The target was a DUF4252 domain-containing protein from Lutibacter.

Target sequence: MKIVALFFLTIAFLTSNPTLDAVRKEFPNITSEAQADDFIAGLSNSNTAEAKGYIAAMNFMKSRFVGFPFTKLKYFKLGKNQLDEVIANNPKNLEMRYIRYLMQKQIPDFLGYHQNIDEDFKAIIAGFKKYDLATSLKIKIVSNMLLVDNLTETEKSELNKLKQNL

Starting nanobody, numbered sequentially along the chain: DVQLVESGGGSVQAGGSLRLSCAASGRTYNIFARAWFRQAPGKEREFVVAIFAAFGYTSYADSVKGRFTISVDNAKDTVYLQMNSLKPEDTAVYYCAASRGFTVREGYLDYWGLGTQVTVSS

In silico complex, binder last:
Amino acid sequence: MKIVALFFLTIAFLTSNPTLDAVRKEFPNITSEAQADDFIAGLSNSNTAEAKGYIAAMNFMKSRFVGFPFTKLKYFKLGKNQLDEVIANNPKNLEMRYIRYLMQKQIPDFLGYHQNIDEDFKAIIAGFKKYDLATSLKIKIVSNMLLVDNLTETEKSELNKLKQNL
Amino acid sequence: DVQLVESGGGSVQAGGSLRLSCAASGRTYNIFARAWFRQAPGKEREFVVAIFAAFGYTSYADSVKGRFTISVDNAKDTVYLQMNSLKPEDTAVYYCAASRGFTVREGYLDYWGLGTQVTVSS
């Protein structure tokens, strides 16, 4: 009596989006509106916080590629509102706080979007080592934060310590 | 696609004035912000001033506030830097720069001029 062993094929739910992997690699180096729109389109079928946060980032970046000033402001406001909503609904998502930190550190004061810089920075410093994210991506994120040209000496020191401990 | 050319540099005694110009040519319709940076010998390049003319917003470094004034001639695609009450510490190569976006941080500026020397003697 031969027992046929049926192996259960466990279909692992795919947790990665190929478009998410690609935008993580390219951000913040977006070079055209078309590239940003392609990323938005590829992320729009996902309901994850990460997909929504990178859509917000692409909308921020689109302001660079349009000529009309109030259209630039429209994209800024769209990205701001989307990113703030994602973080409000996912306050422990440190990758989204990183995106907001980059945006708030780099925009001019008259846009009134600087309120969360210290909050987001402290959350990243405190939690990033144990955060559930690929180590190579964590190193890239901290390296992108180190490229911000208005870092204080304390911020530089804390980021370098974090990078060394990843 | 965009070229920036500075002019108006030179030598002046402390307390004097100079006016720098930065003419933009090429595909200038995408330029949103204009800025001046400077680099003194042996120092890193530093922010001086930015203008977002479409919003009527200017931002000056603390070291130049009240002495320097930025202005724009949109018809000529030219920005000006009026430098008054000059000090020896203002001696530097002055660079104009431009951005297509909201940020005027050095690493995010899209276009740079070659620079013009300003020398302020004691």
């Amino acid at each position: 009596m031969k027992i046929v062993a049926l192996f259960f094929l466990t279909i692992a739910f795919l947790t990665s989006n190929p478009t998410l992997d690609a935008v993580r690699k390219e951000f913040p180096n977006i070079t055209s509106e078309a590239q940003a729109d392609d990323f938005i389109a590829g992320l729009s079928n996902s309901n994850t916080a990460e997909a929504k946060g990178y859509i917000a980032a692409m909308n921020f970046m689109k302001s660079r590629f349009v000529g009309f000033p109030f259209t630039k402001l429209k994209y800024f406001k769209l990205g701001k509102n989307q990113l703030d909503e994602v973080i409000a609904n996912n306050p422990k998502n440190l990758e989204m706080r990183y995106i907001r930190y980059l945006m708030q550190k780099q925009i001019p004061d008259f846009l009134g979007y600087h309120q969360n810089i210290d909050e987001d920075f402290k959350a990243i410093i405190a939690g990033f080592k144990k955060y559930d994210l690929a180590t190579s991506l964590k190193i890239k994120i901290v390296s992108n934060m180190l490229l911000v040209d208005n870092l204080t000496e304390t911020e530089k020191s804390e980021l370098n310590k974090l990078k060394q401990n990843l | 696609d965009v070229q920036l050319v500075e002019s108006g540099g030179g030598s002046v005694q402390a307390g004097g004035s100079l006016r720098l110009s930065c003419a933009a040519s090429g595909r200038t319709y995408n330029i949103f912000a204009r800025a001046w940076f400077r680099q003194a010998p042996g120092k890193e390049r530093e922010f001086v001033v930015a203008i977002f003319a479409a919003f009527g917003y200017t931002s000056y470094a603390d070291s130049v506030k009240g002495r320097f004034t930025i202005s724009v001639d949109n018809a000529k695609d030219t920005v000006y830097l009026q430098m008054n009450s000059l000090k020896p510490e203002d001696t530097a190569v002055y660079y104009c720069a431009a951005s297509r976006g909201f940020t005027v941080r050095e690493g995010y500026l899209d276009y740079w001029g070659l620079g013009t020397q300003v020398t302020v003697s004691s």

The structures and changes in binding described here were all predicted by computation, and none was measured.

## Mutant 1: F52→M + F102→Y + Y108→F

In the starting binder, F52 of CDR2 lay against the target's P108 and F110. In CDR3, F102 sat in a pocket of target residues S63, K72, L73, F76, P108 and L111, while Y108 leaned on target Q106 and hydrogen-bonded to it. With the three mutations in place, the binder was predicted to hold the target more loosely.

No reliable pose emerged, and the starting design stayed the running best. Burying a hydroxyl in the largely nonpolar pocket may have been costly, but that effect could not be separated from the other two.

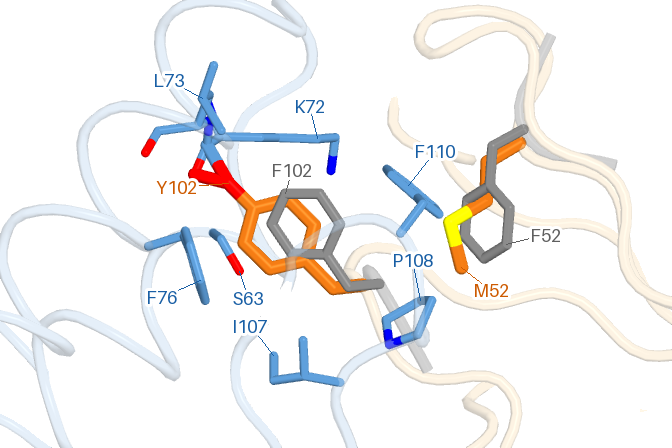
Binder mutations F102→Y and F52→M, with old side chains gray, new ones orange, and target residues including L73, F76, P108 and F110 blue. Throughout, dashed lines are the polar contacts of just the one model drawn; the text counts only contacts that most of the models share.

## Mutant 2: Y108→P

Here only the binder's Y108, the tyrosine against target Q106, was changed. As I read the prediction, proline was a loss for binding.

The mutant could not be placed with confidence. Proline removes both the aromatic ring and the hydroxyl while constraining the backbone, and any of these could have unsettled CDR3.

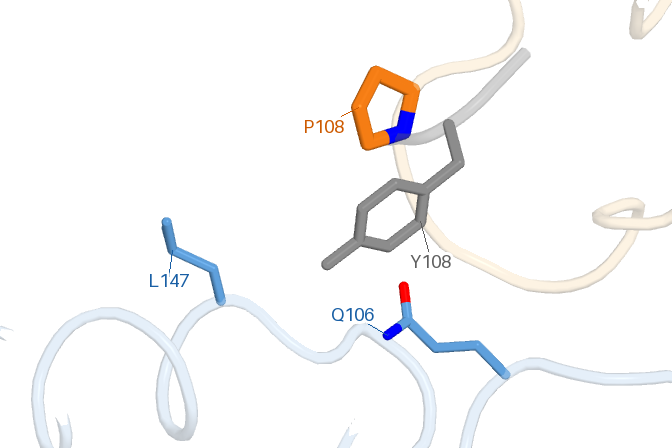
Y108→P laid onto the earlier design's pose, beside target Q106 and L147.

## Mutant 3: Y57→F

The binder's Y57, in CDR2, rested on target F110. Introducing phenylalanine gave looser predicted binding.

The resulting pose was uncertain. Only the hydroxyl had gone, and it had no identified hydrogen bond to the target, so the contacts did not explain the loss.

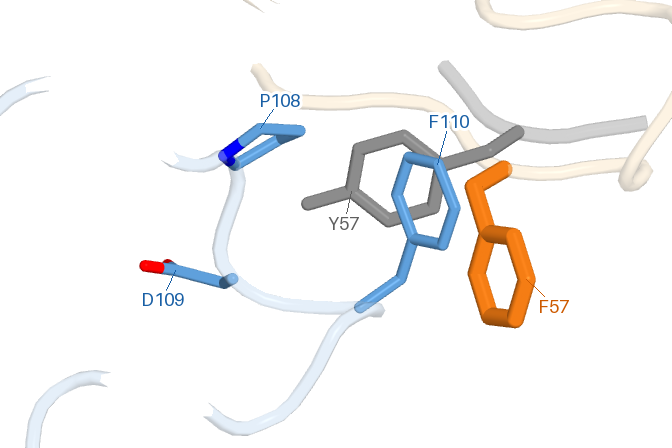
Y57→F near target P108, D109 and F110.

## Mutant 4: Y57→L

The same tyrosine over target F110 was exchanged for a branched aliphatic side chain. Against the running best, Y57→L was predicted to make a poorer binder.

Again there was no dependable pose. Since phenylalanine had also fallen short, hydrophobicity alone seemed insufficient at this position.

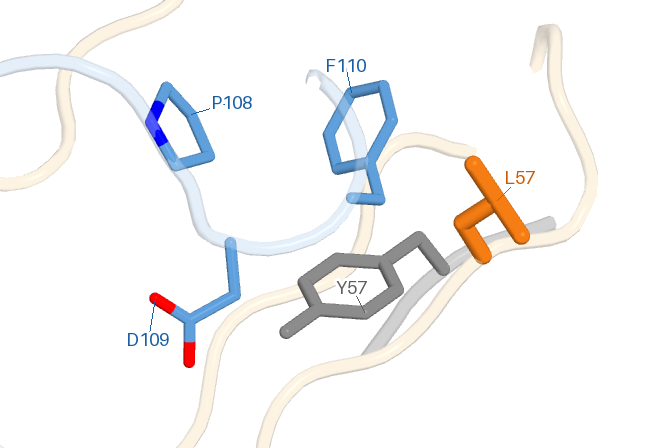
Y57→L with target P108, D109 and F110.

## Mutant 5: F102→V

The binder's F102 occupied the pocket that included target L73, F76 and L111. The valine variant, built from the running best, was computed to be the weaker binder.

It settled into no convincing position. Valine is much shorter than phenylalanine and probably left the pocket underfilled.

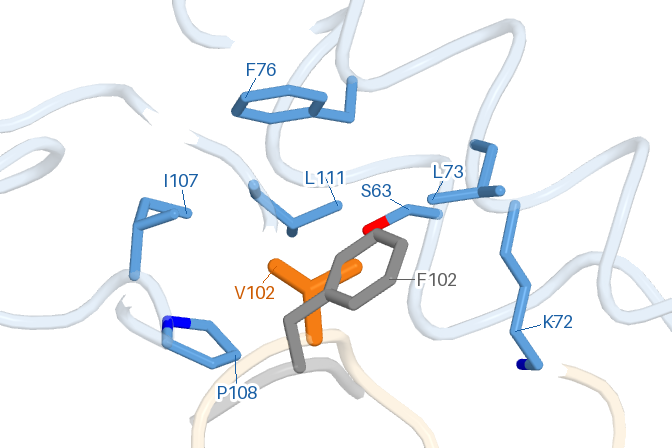
F102→V among target residues including K72, L73, F76 and L111.

## Mutant 6: Y29→R + R100→L + G101→N

The binder's Y29, in CDR1, grazed target G67, and G101 in CDR3 grazed target R64. Binder R100 packed against R64 despite their like charges and made a backbone hydrogen bond to target K72. Together, the substitutions reduced predicted affinity.

There was no trustworthy pose to inspect. Removing the repulsion between arginines might have helped, but any benefit was apparently outweighed, perhaps by lost packing or by lost glycine flexibility next to binder F102.

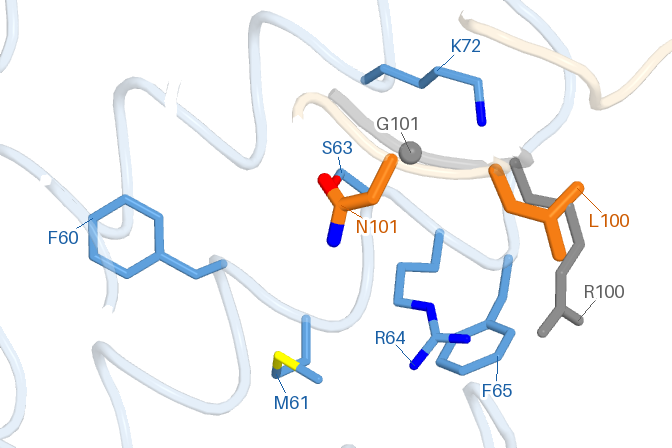
R100→L and G101→N near target S63, R64, F65 and K72.

## Mutant 7: Y108→W

The binder's Y108, packed and hydrogen-bonded against target Q106, was replaced by a larger aromatic. With tryptophan there, the binder was predicted to grip the target far more tightly, and this mutant became the running best.

W108 still lay on target Q106 and now reached P28, while binder F102 gained packing against target F110. The broad indole probably bridged a surface that tyrosine could not span, and may have helped seat the rest of CDR3.

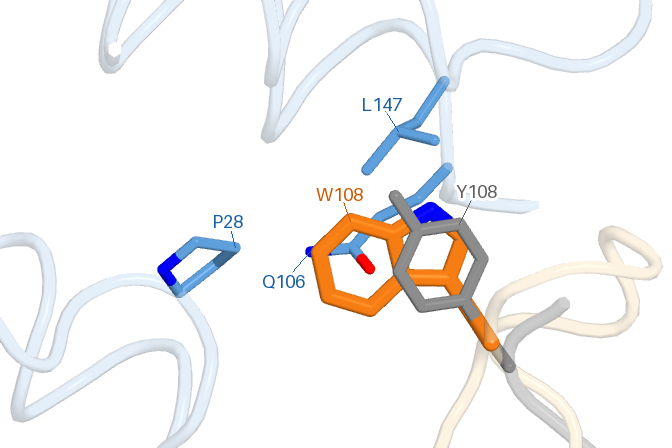
Y108→W with target P28, Q106 and L147.

## Mutant 8: T103→Y + R105→Q + W108→D

All three CDR3 residues packed against target Q106. Binder T103 also hydrogen-bonded to its backbone, R105 bonded to the backbone of target K105 and touched D149 and N150, and W108 covered target P28. I read the prediction as a large loss for binding.

The complex was no longer well defined. Trading the indole for a small charged group was a plausible cause, though crowding at binder position 103 or losing the arginine could have contributed.

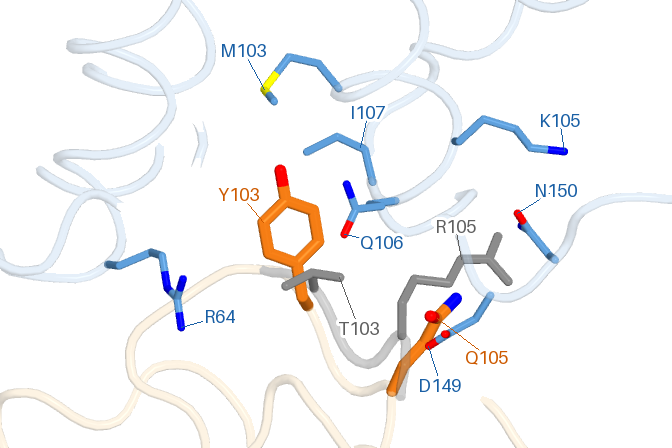
R105→Q and T103→Y near target K105, Q106, D149 and N150.

## Mutant 9: G107→R

The binder's G107, in CDR3, made only glancing contact with target D149. Putting arginine there gave tighter computed binding, and the mutation was carried forward alongside W108.

R107 packed against target L147. Its long aliphatic stem likely supplied contact that glycine could not, and its charge may have suited the neighbourhood of the acidic D149.

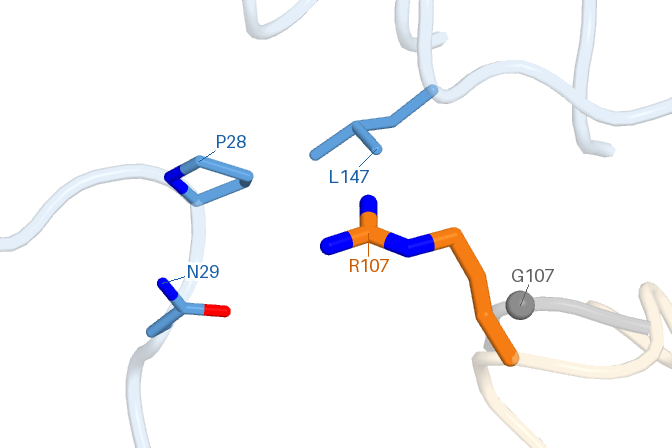
G107→R beside target P28, N29 and L147.

## Mutant 10: F52→R + F55→L + R107→V

In the binder's CDR2, F52 covered target P108 and F110, and F55 covered target P69 and F110. Binder R107 rested on target L147. Relative to the running best, these mutations were predicted to leave a much poorer binder.

No pose was credible. A charge on that nonpolar patch, the loss of aromatic rings and a shorter reach toward L147 were all possible causes.

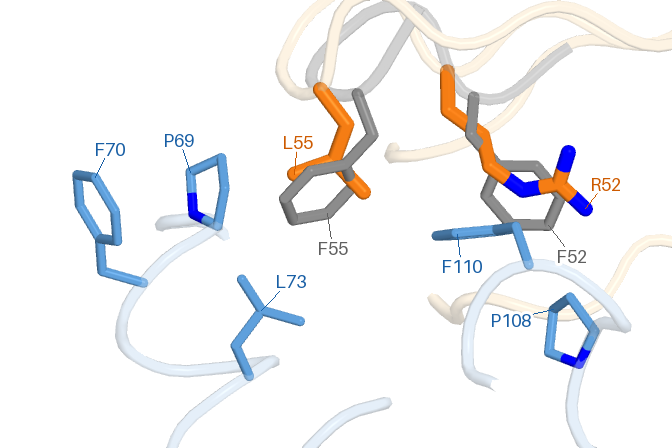
F55→L and F52→R near target P69, L73, P108 and F110.

## Mutant 11: R105→Y

By now the binder's R105 formed a salt bridge with target D149, besides packing against Q106, D149 and N150. Made from the running best, the tyrosine variant was modelled as the weaker binder and was not kept.

Y105 retained that packing and hydrogen-bonded to target N150. Binder R107 took over the salt bridge to D149, and binder E106 no longer held its like charge close to that aspartate. These changes looked compensatory, so the contacts did not readily explain the loss, although a positive charge may be better placed at position 105.

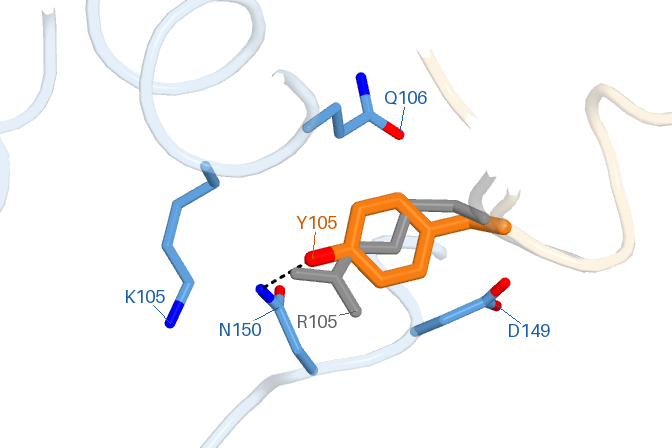
R105→Y with target K105, Q106, D149 and N150.

## Mutant 12: N30→S + F32→L + T103→S

In the binder's CDR1, N30 had no consistent target contact, and F32 lay against target P69 and K72. In CDR3, T103 hydrogen-bonded to the backbone of target Q106. The combined substitutions enhanced predicted affinity, and all three entered the running best.

S30 made a backbone hydrogen bond to K72, L32 preserved the packing on P69 and K72, and S103 kept its hydrogen bond while packing against Q106. Elsewhere, binder Y57 gained contact with target P108 as binder F102 lost it, and binder R100 packed against target R64. Smaller side chains may have let the loops settle closer, but no single mutation could be credited.

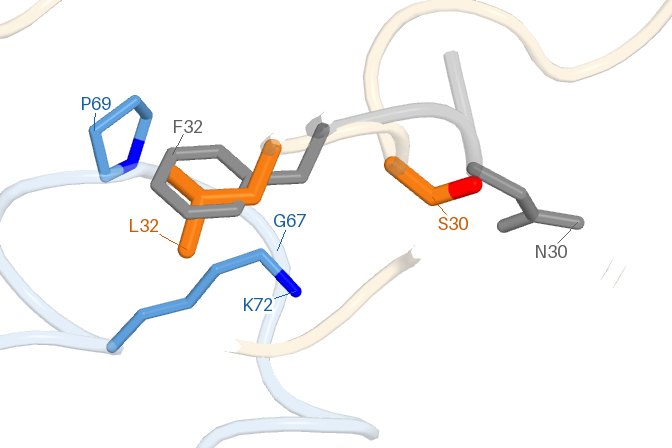
F32→L and N30→S beside target G67, P69 and K72.

## Mutant 13: F52→P + F55→V + Y57→W

These CDR2 aromatics clustered around target F110, with F52 and Y57 also on target P108, and F55 on target P69 and L73. Once they were replaced, the binder was predicted to hold on far more loosely.

Its placement became unreliable. Proline and valine probably stripped away much of the nonpolar contact, and tryptophan may have fitted poorly, though their individual effects were unresolved.

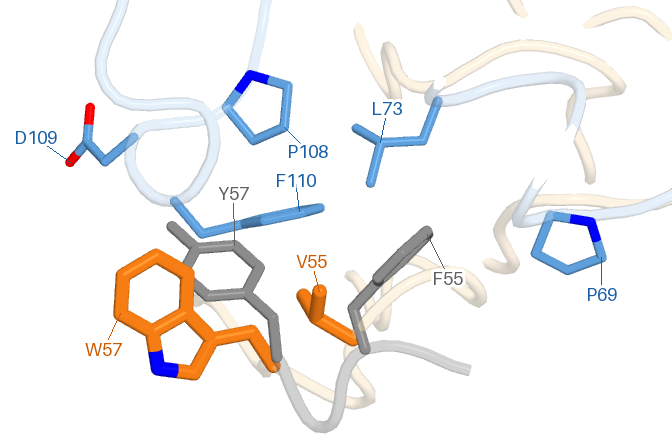
Y57→W and F55→V laid onto the earlier design's pose, near target P69, L73, P108 and F110.

## Mutant 14: G101→Q

The binder's G101, between R100 and F102, only brushed target R64. To my eye, the prediction made glutamine a large loss for binding.

Q101 packed against R64, and binder W108 gained packing on target Q106. However, the binder's Y57, R100 and F102 lost their contacts with target P108, F65 and S63, respectively. A side chain here seemed to disturb its neighbours, suggesting that the loop depended on glycine's small size or backbone freedom.

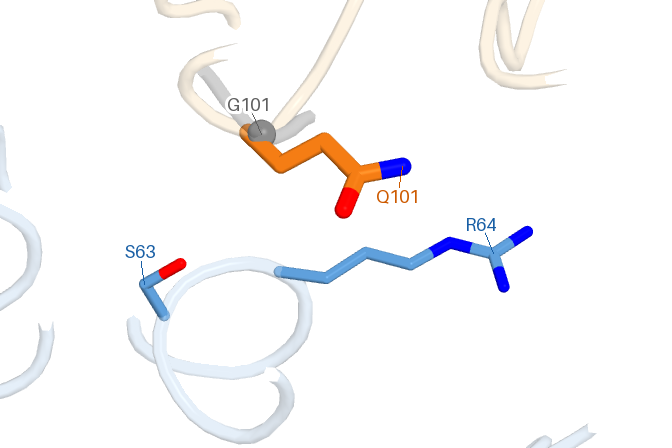
G101→Q next to target S63 and R64.

## Mutant 15: V104→K

The binder's V104, in CDR3, had only marginal contact with target Q106. Introducing lysine gave much looser predicted binding.

No confident arrangement was found, and that slight contact did not account for the result. Valine may have supported the loop's shape in a space that could not accept a long, charged side chain.

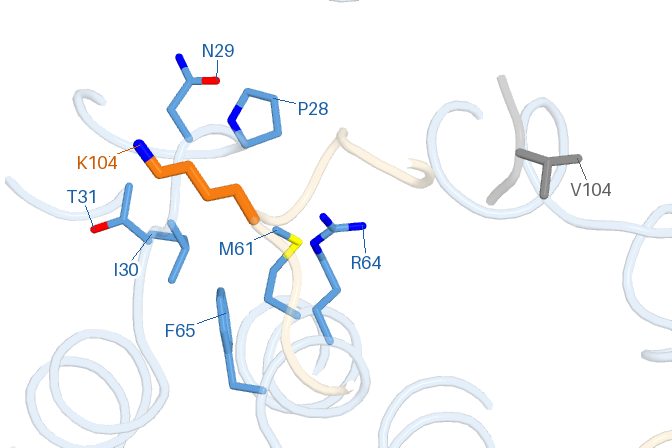
V104→K laid onto the earlier design's pose, with target residues including P28, M61, R64 and F65.

## Mutant 16: D110→T

The binder's D110, late in CDR3, formed a salt bridge with target R64. Compared with the running best, D110→T was predicted to make a far poorer binder.

T110 scarcely reached R64, and binder Y57 lost target P108. Binder W108 gained packing on target Q106, and the charge of binder R100 was no longer close to R64, but apparently neither made up for the missing salt bridge.

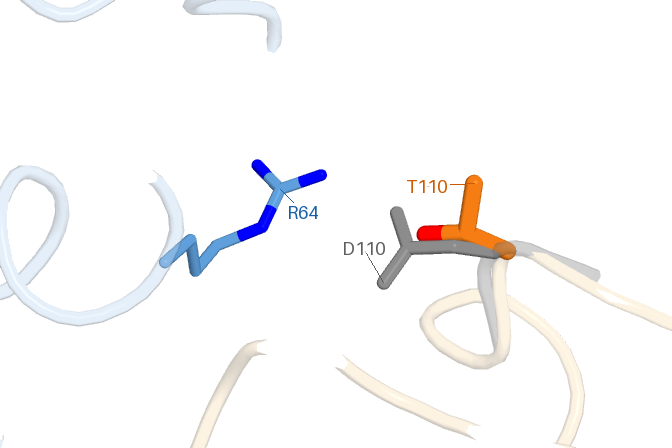
D110→T beside target R64.

## Mutant 17: D110→N

The same aspartate, paired with target R64, was changed to its neutral amide. Built from the running best, this variant was predicted to be the weaker binder.

N110 held no steady contact with the target. The surrounding contacts shifted as they had with threonine, and binder R100 also lost target F65. Because asparagine nearly preserves aspartate's shape, the two mutants together pointed to the negative charge as the important feature.

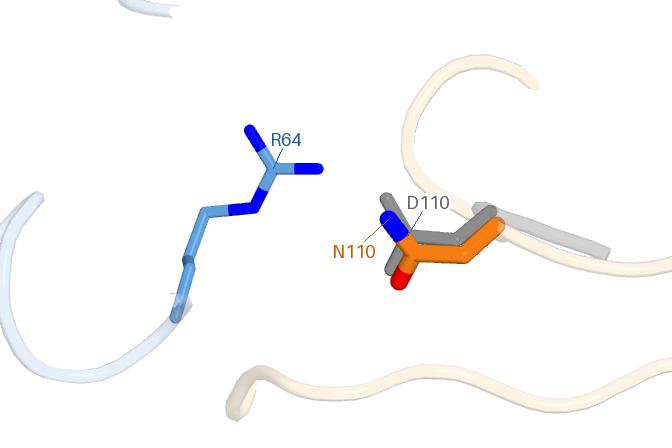
D110→N beside target R64.

## Mutant 18: Y29→R

The binder's Y29, which skimmed target G67, was now mutated alone. The substitution was about neutral for predicted affinity, and the running best kept its tyrosine.

R29 touched G67 just as lightly, as might be expected at the rim of an interface. This hinted that mutant 6 had suffered from R100→L or G101→N, although it was made in an earlier background.

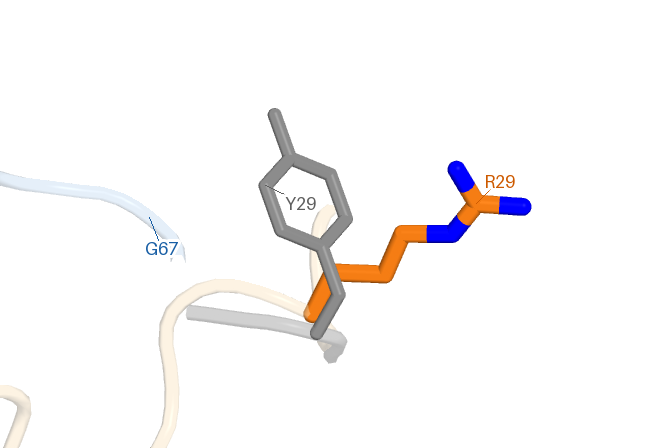
Y29→R near target G67.

## The overall best and what the target wants

The overall best was mutant 12, carrying N30→S + F32→L + T103→S + G107→R + Y108→W. It was predicted to bind far better than the starting design, with a confidently modelled interface.

Final sequence: DVQLVESGGGSVQAGGSLRLSCAASGRTYSILARAWFRQAPGKEREFVVAIFAAFGYTSYADSVKGRFTISVDNAKDTVYLQMNSLKPEDTAVYYCAASRGFSVRERWLDYWGLGTQVTVSS

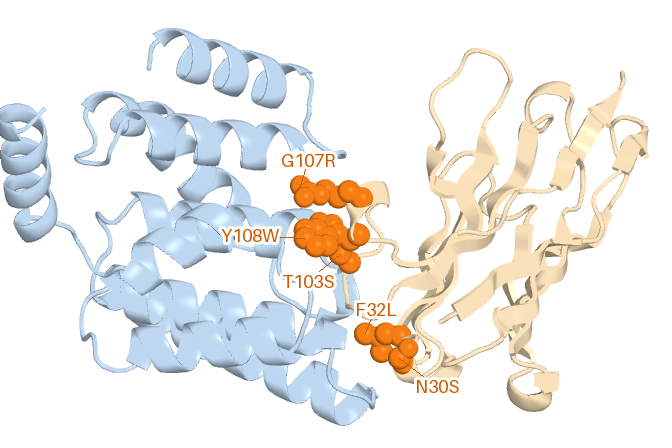
The whole final complex, with the target pale blue, the binder pale orange and the side chains that differ from the start as orange spheres.

The predictions favored a binder anchored by aromatics. Its F102 filled the pocket around target L73, F76 and L111, while F52, F55 and Y57 surrounded target F110. The clearest single gain came from tryptophan at binder position 108, which in the final model lay against target P28, M61 and R64 and hydrogen-bonded to Q106.

Around these anchors, the predictions favored aspartate at binder position 110 to pair with target R64, arginine at 105 to pair with target D149, and arginine at 107 to pack on target L147 and hydrogen-bond to N29. The binder's smaller S30, L32 and S103 were favored as a set, and position 29 accepted either tyrosine or arginine.

They argued against shrinking the binder's F102, dismantling its CDR2 aromatic cluster, replacing Y57 even with phenylalanine, putting proline at 108 or neutralizing D110. They also favored keeping G101 and V104: both hardly touched the target, yet the longer side chains tried there carried a large predicted cost.